Student: The target is a bacterial nucleotidyltransferase domain-containing protein: MIVQRIVEAYVPDKIILYGSYAYGMPRPDSDFDLLILKETTEPPRDRRFAVRKAIWPLPTTIPVEPLVVTESELARRLEIGDQYFQEIVSRGRTVYDRQGLARSRRMVRSRRPRLRSRRSASQRP

The starting minibinder is: QSPKERAEALFEEMKNLAESYLEAYADDDDDDDDDDDFDPDEVLEELFDLARAALHFVPDADKEELIERADAVLDRFMEVRRRRR

The predicted pose of the binder on its target:
């Protein structure tokens, strides 16, 4: 529900669930911690408010804590050894990945090279 | 107090908070001290909290109307906030 609403309204590239809902023992009052990858030029504050605007009418009482970053911002944090982001990426659960679905389809299509490479060699010469 | 009365009170509080900020914003076009007293990001967080609280108590028949009214308040505040930044 929450993730689906964010996907529909905010159109992110990937969502990673972290914290107690991903690798802890969540309680009814635990935050729903989401790392959201979105290519955007908006400042971080505006990104957070856009997510809140998408989900504020939902009938859930679970507090949602969105953390919105671009791919380059995430890469920079990992490059400098930011332990907070390292834990999210290593222990978090990807709950939406628009490009991950496309990559999965490419992996299936990549199995074609085994067949093609043999036939291409015999055909060319 | 009834849930409907609670919802109405919370939405009125939301509207009053947004209007108070808009009035202070108009009055302090020359004031340089008000930046510390008015954090529009904190006000916007409170507006979302109040809108959600009101929606929680409102009867189902009135939810769509409340959402539309609350969204109007939020959209206007967010537009003013963006311009001021």
């Amino acid at each position: 529900m929450i993730v689906q609403r964010i996907v529909e309204a905010y159109v992110p590239d990937k969502i990673i669930l972290y914290g107690s809902y991903a690798y802890g023992m969540p309680r009814p009052d635990s935050d729903f911690d989401l790392l959201i990858l979105k290519e955007t030029t908006e400042p971080p504050r505006d990104r957070r408010f856009a997510v809140r605007k998408a989900i504020w009418p939902l009938p859930t009482t679970i507090p949602v804590e969105p953390l919105v970053v671009t791919e380059s911002e995430l890469a920079r944090r990992l490059e400098i050894g930011d332990q907070y982001f390292q834990e999210i990426v290593s222990r978090g659960r990807t709950v939406y990945d628009r490009q991950g679905l496309a990559r999965s389809r490419r992996m299936v299509r990549s199995r074609r090279p085994r067949l093609r490479s043999r036939r291409s060699a015999s055909q060319r010469p | 107090q009834s849930p409907k009365e609670r919802a109405e009170a919370l939405f009125e509080e939301m509207k009053n908070l947004a209007e108070s900020y808009l009035e202070a914003y108009a009055d302090d076009d020359d004031d340089d001290d008000d930046d510390d007293d008015f954090d529009p990001d904190e006000v916007l967080e409170e507006l979302f909290d109040l809108a959600r609280a009101a929606l929680h108590f409102v009867p189902d028949a009135d939810k769509e109307e409340l959402i539309e009214r609350a969204d109007a308040v939020l959209d206007r505040f967010m537009e003013v906030r963006r311009r001021r930044r």

All structures and binding outcomes here are predicted rather than measured.

Can a mutant with Leu44Met, Leu74Tyr and Arg85Trp out-bind the starting design? Binder Leu44 touches target Phe49, Leu74 touches target Lys53 and Trp56, and Arg85 pairs with target Asp46 near target Arg45.

Tutor: No, it is predicted to fall far short. Met44 and Tyr74 keep their partners, but Trp85 has none, and binder Asp71 loses its salt bridge to target Lys53. The bulkier tyrosine may disturb that pairing.

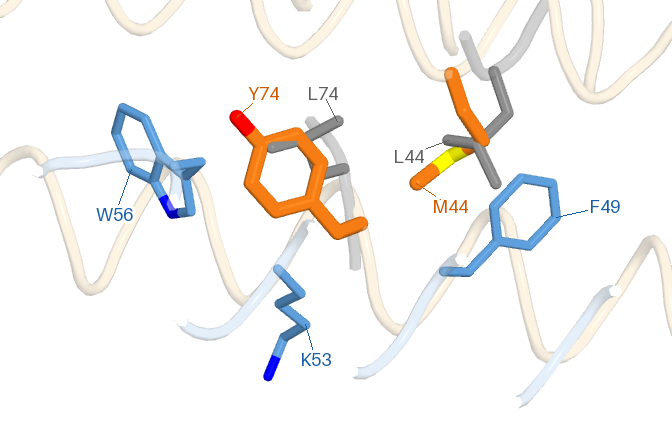
Leu74Tyr and Leu44Met, with old side chains gray, new ones orange, and target Phe49, Lys53 and Trp56 blue. The close-ups each come from a single predicted structure, whose polar contacts are dashed; only those that persist from model to model count as bonds in the text.

Student: What is expected of Arg52Leu with Met78Trp? Binder Arg52 lies against target Trp56 and hydrogen-bonds to the target backbone at Trp56 and Thr60. Met78 touches target Phe49.

Tutor: Binding is likely impaired. Leu52 meets target Trp56 and Pro57, and Trp78 covers target Asp46, Phe49 and Ala50. Leucine's side chain cannot hydrogen-bond, which may outweigh the added packing.

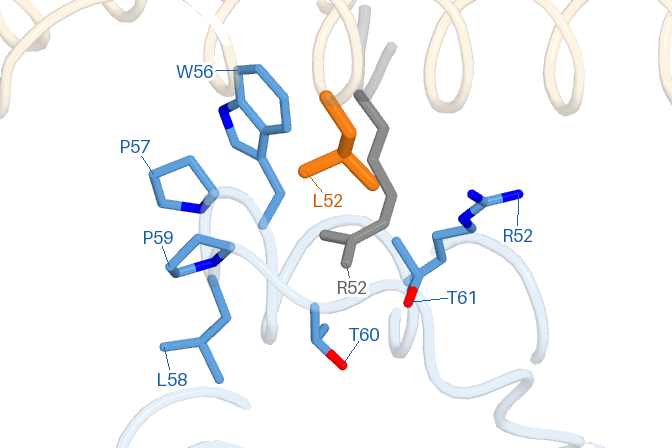
Arg52Leu beside target Trp56, Pro57 and Thr60.

Student: What happens with Glu19Arg, Glu45Asp and Arg85Gln? Glu19 has no steady target contact, Glu45 touches target Phe49 and pairs with target Arg52, and Arg85 sits by target Arg45 and Asp46.

Tutor: Predicted binding increases, making this the running best. The shorter Asp45 bridges target Arg48 and Arg52, while Gln85 hydrogen-bonds to target Asp46 without putting positive charge near target Arg45. Either could explain the gain.

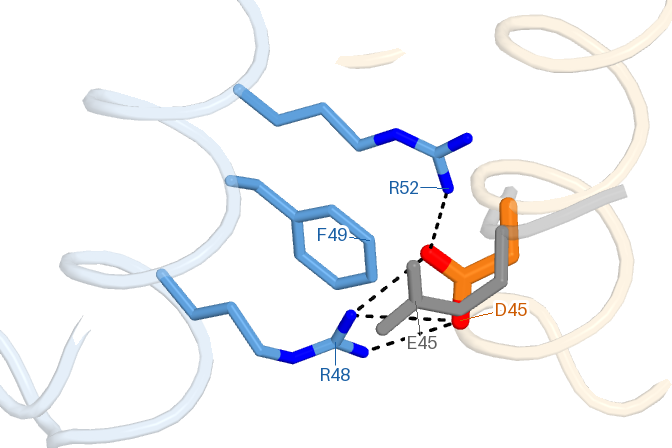
Glu45Asp with target Arg48, Phe49 and Arg52.

Student: Can Arg52Thr with Leu74Glu beat the running best? Binder Arg52 bonds to the target backbone at Trp56, Leu58 and Thr60, and Leu74 rests on target Lys53 and Trp56.

Tutor: No, it falls far short in the predictions. No reliable bound arrangement emerges, so any explanation is tentative: threonine may lack the reach, and glutamate may suit a hydrophobic spot poorly.

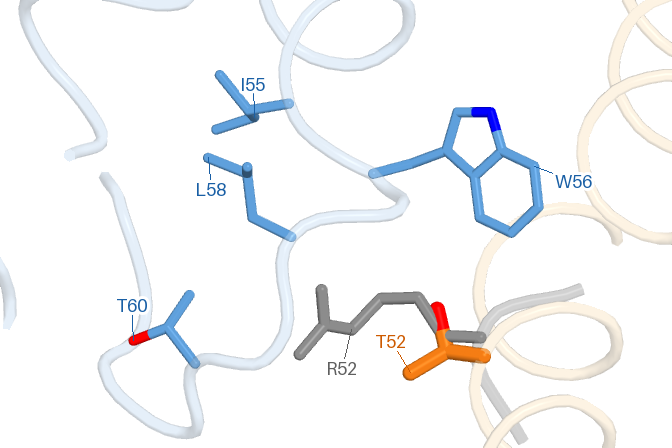
Arg52Thr laid onto the earlier design's pose, near target Trp56, Leu58 and Thr60.

Student: How should Asp33Glu with Arg81Leu compare? Asp33 is a loop residue off the interface. Arg81, in helix 3, touches target Phe49 and pairs with target Asp46, close to target Arg45.

Tutor: Binding is likely improved, and this becomes the running best. Leu81 only grazes target Arg45, but binder Pro40 and Leu44 now settle against that arginine. Relief of charge repulsion is a plausible reason.

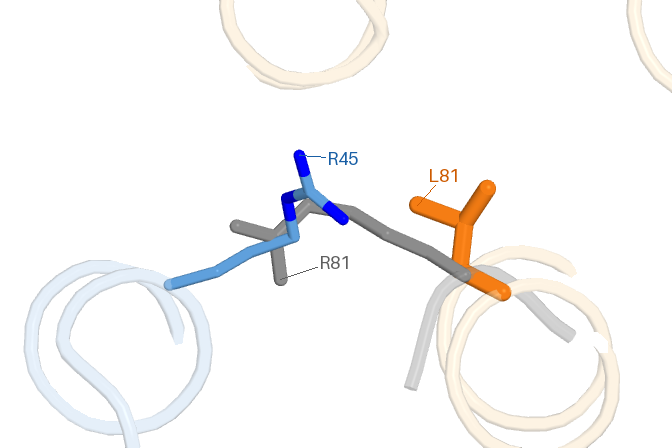
Arg81Leu beside target Arg45, with the old binder laid onto the new pose.

Student: Suppose Asp41Glu, Leu44Val and Arg52Glu go in. Asp41 pairs with target Arg45, Leu44 touches target Arg45 and Phe49, and binder Arg52 bonds to the backbone of target Thr60.

Tutor: Modelled binding drops sharply. Glu41 still touches target Arg45 but loses the salt bridge, and Val44 reaches only target Phe49. Glu52 pairs with target Arg52 in place of the backbone bond, which apparently cannot offset these losses.

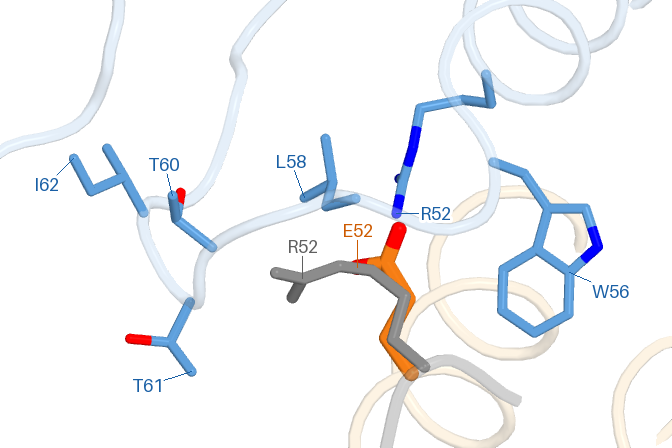
Arg52Glu among target Arg52, Trp56, Leu58 and Thr60.

Student: Can Ala51Met, Leu74Met and Arg82Leu do better? Ala51 touches target Trp56, Leu74 spans target Phe49, Lys53 and Trp56, and Arg82 now pairs with target Asp46.

Tutor: No, computed binding is much weaker. Met74 retains only target Phe49, and Leu82 touches target Asp46 with no charge to offer. Met51 stays against target Trp56 and may crowd it.

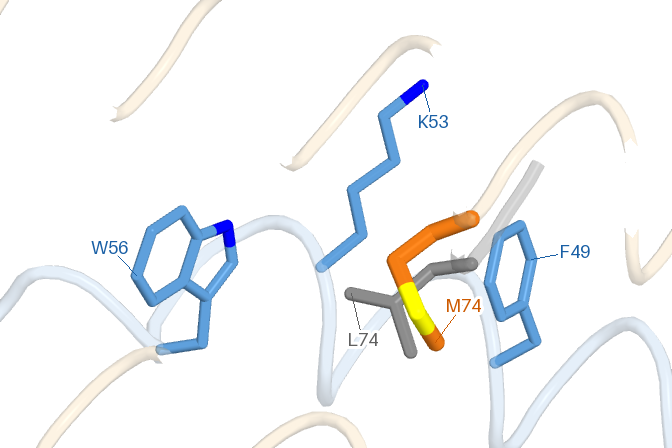
Leu74Met with target Phe49, Lys53 and Trp56.

Student: What is the outlook for Asp29Pro in a loop and Arg83Ala in helix 3? Neither original residue steadily contacts the target.

Tutor: Binding is likely comparable, so neither change is kept. The replacements also stay off the interface, which probably explains it.

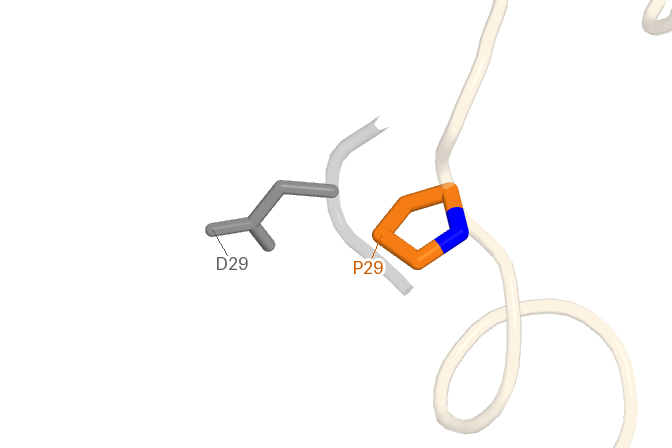
Asp29Pro, with no target residue close enough to draw.

Student: What do Asp41Glu, Arg52Val and Arg82Lys do? The originals hold target Arg45, the target's Thr60 backbone and target Asp46, respectively.

Tutor: Predicted binding decreases greatly. Glu41 and Lys82 touch their old partners without salt bridges, and Val52 merely rests on target Trp56. Keeping a charge seems insufficient when the side chain's geometry differs.

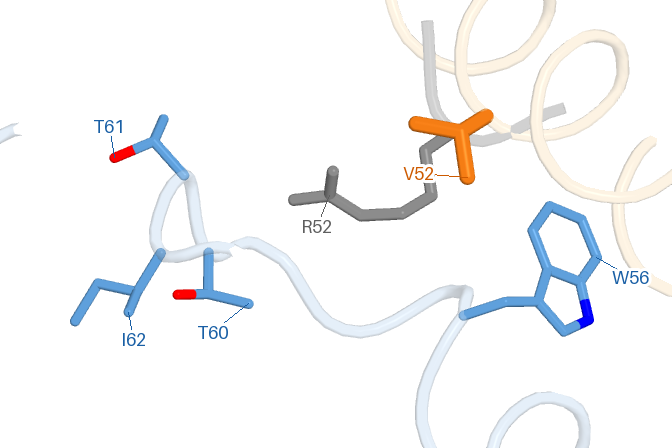
Arg52Val near target Trp56, Thr60, Thr61 and Ile62.

Student: Can Asp41His, Leu44Val and Ala51Glu out-bind the running best? Between them, the originals contact target Arg45, Phe49 and Trp56.

Tutor: No, this mutant is predicted to be far weaker, and its placement is too uncertain to assign contacts. Removing an acid by target Arg45 and adding one against target Trp56 could both hurt.

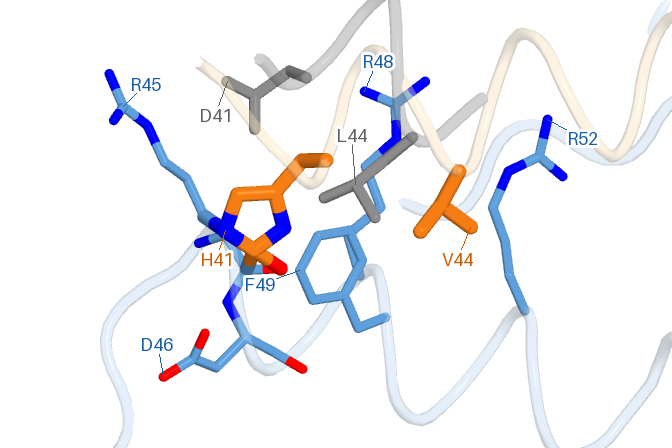
Leu44Val and Asp41His with target Arg45, Arg48 and Phe49.

Student: What should I expect from Asn16Thr in helix 1 and Arg76His in helix 3? Neither position has a regular target partner.

Tutor: Likely similar binding, so the running best stands. The new side chains do not engage the target either.

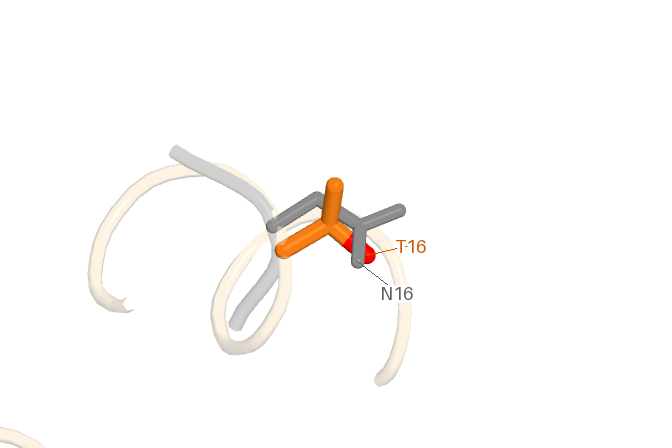
Asn16Thr, with no target residue within drawing range.

Student: What happens with Gln1Pro and Met78Pro? Gln1 is off the interface, while Met78 lies across target Arg45, Asp46 and Phe49.

Tutor: Computed binding falls steeply. Pro1 makes no steady contact, and Pro78 keeps only target Phe49. Proline lacks a backbone amide hydrogen, so it may also distort helix 3.

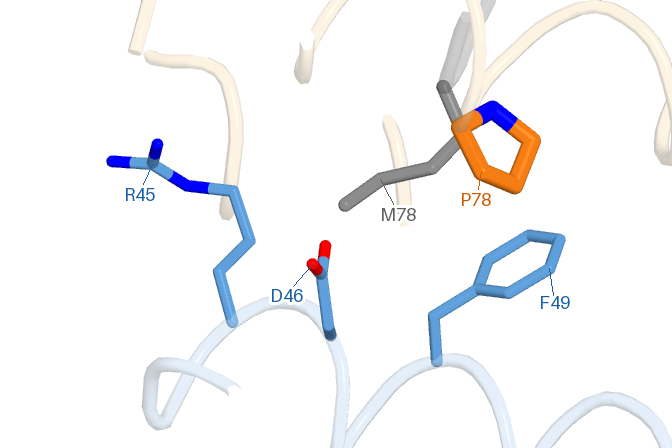
Met78Pro with target Arg45, Asp46 and Phe49.

Student: Can Leu44Tyr with Leu74Phe come out ahead? Both leucines touch target Phe49, with Leu44 also on target Arg45, and Leu74 on target Lys53 and Trp56.

Tutor: No, it is expected to fall short. Tyr44 adds hydrogen bonds to target Arg48 and the target backbone, but target Lys53 loses its packing with position 74 and its salt bridge to binder Asp71. The rings may fit less well than the leucines.

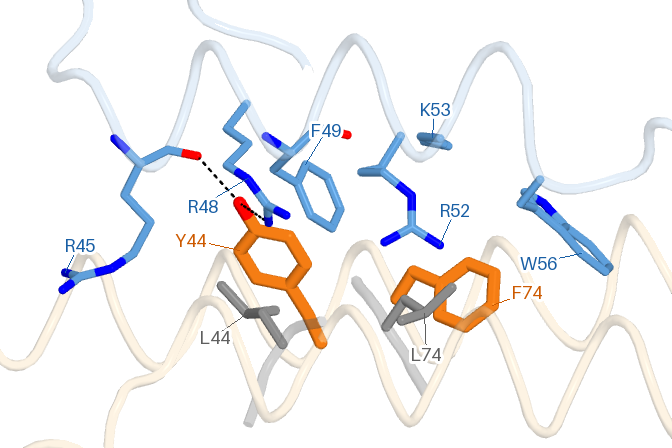
Leu44Tyr and Leu74Phe with target Arg45, Arg48, Phe49, Lys53 and Trp56.

Student: How do Leu44Met, Phe48Met and Leu55Arg compare? Leu44 touches target Arg45 and Phe49; Phe48 sits among target Phe49, Arg52, Lys53 and Trp56; and Leu55 covers target Trp56 and Pro57.

Tutor: Binding is likely much impaired. Met44 keeps only target Phe49, which Met48 no longer reaches, and Arg55 leaves target Trp56 while bonding to the backbone of target Pro57. The binder shifts and its salt bridges rearrange, suggesting that the original hydrophobic residues help position it.

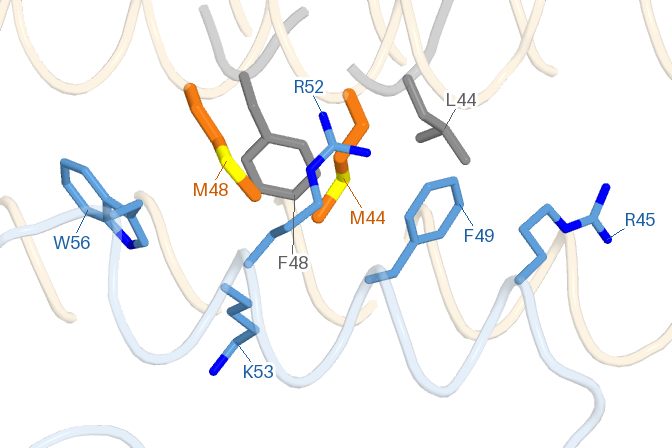
Phe48Met and Leu44Met with target Arg45, Phe49, Arg52, Lys53 and Trp56.

Student: Suppose the changes are Leu44Ala and Asp75Ser. Leu44 lies on target Arg45 and Phe49, and Asp75 pairs with target Lys53.

Tutor: Modelled binding decreases greatly. Ala44 touches only target Phe49, and Ser75 just brushes target Lys53. Reduced packing and the missing salt bridge may both contribute.

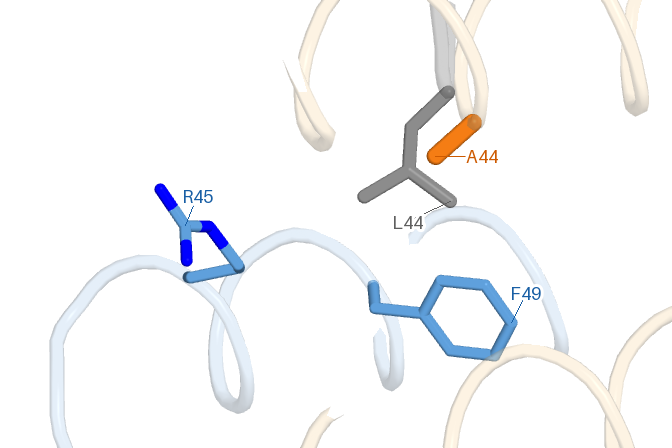
Leu44Ala beside target Arg45 and Phe49.

Student: Can Leu44Phe, Phe48Asn and Asp49Ser beat the running best? Leu44 contacts target Arg45 and Phe49, Phe48 lies along the target helix from Phe49 to Trp56, and Asp49 pairs with target Arg52.

Tutor: No, the prediction puts it far behind. Phe44 meets target Phe49 and Arg52, but Asn48 scarcely reaches the target and Ser49 disengages. A ring at 44 apparently cannot make up for the lost central ring and acid.

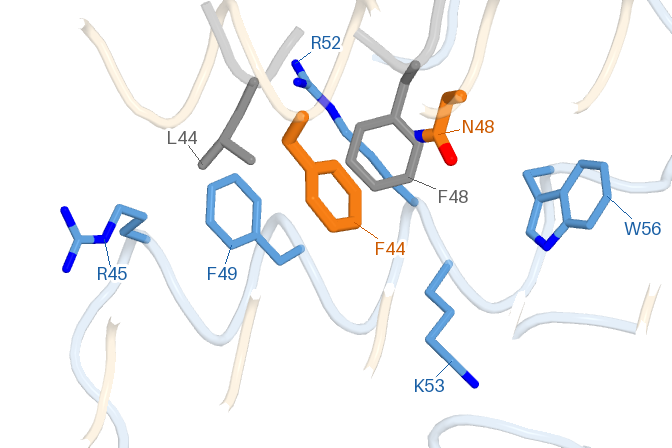
Phe48Asn and Leu44Phe with target Phe49, Arg52, Lys53 and Trp56.

Student: What is expected of Asp71Glu with Met78Arg? Asp71 pairs with target Lys53 and hydrogen-bonds to target Trp56. Met78 touches target Arg45, Asp46 and Phe49.

Tutor: Binding is likely impaired. Glu71 keeps the hydrogen bond but loses the salt bridge. Arg78 pairs with target Asp46, yet target Arg45 parts from binder Pro40 and Leu44, perhaps repelled by the new positive charge.

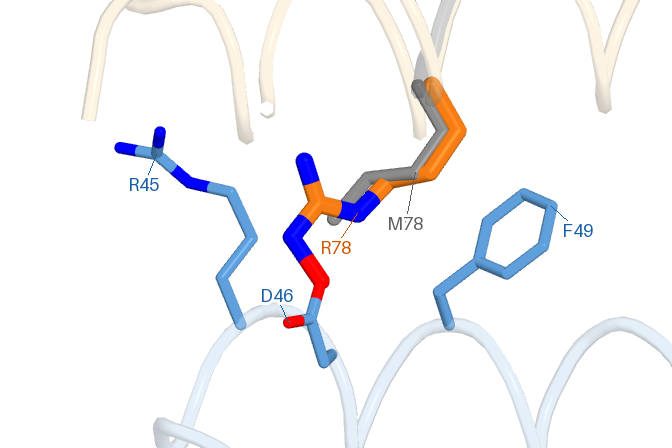
Met78Arg with target Arg45, Asp46 and Phe49.

Student: Which design is best overall?

Tutor: The one carrying Glu19Arg, Asp33Glu, Glu45Asp, Arg81Leu and Arg85Gln. It is predicted to bind far better than the start, with a confidently modelled interface: QSPKERAEALFEEMKNLARSYLEAYADDDDDDEDDDDFDPDEVLDELFDLARAALHFVPDADKEELIERADAVLDRFMEVLRRRQ

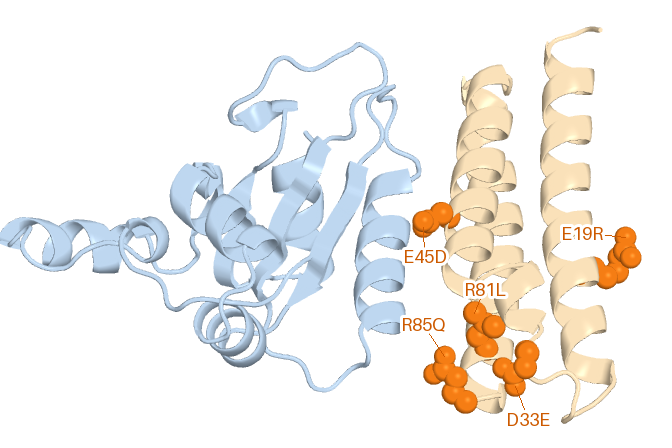
The final complex, with the target pale blue, the binder pale orange and side chains that differ from the start as orange spheres.

Student: So what does this target want from a binder?

Tutor: The predictions favor a close-fitting hydrophobic patch on binder helices 2 and 3, covering target Phe49 and Trp56. Binder Phe48 is central, surrounded by Leu44, Leu55, Ile67, Leu74 and Met78, with small alanines at 51 and 70.

Around it they favor aspartates facing positive charges: binder 41 for target Arg45, 45 for target Arg48 and Arg52, 49 for target Arg52, and 71 and 75 for target Lys53. Binder arginines suit position 52, reaching the backbone of target Thr60, and position 82, pairing with target Asp46. Neutral side chains are favored at binder 81 and 85.

The predictions argue against positive charge beside target Arg45, resizing the patch's residues or making them polar, lengthening the paired aspartates, and putting proline within helix 3. Every mutant combines changes, so each position's preference remains an inference.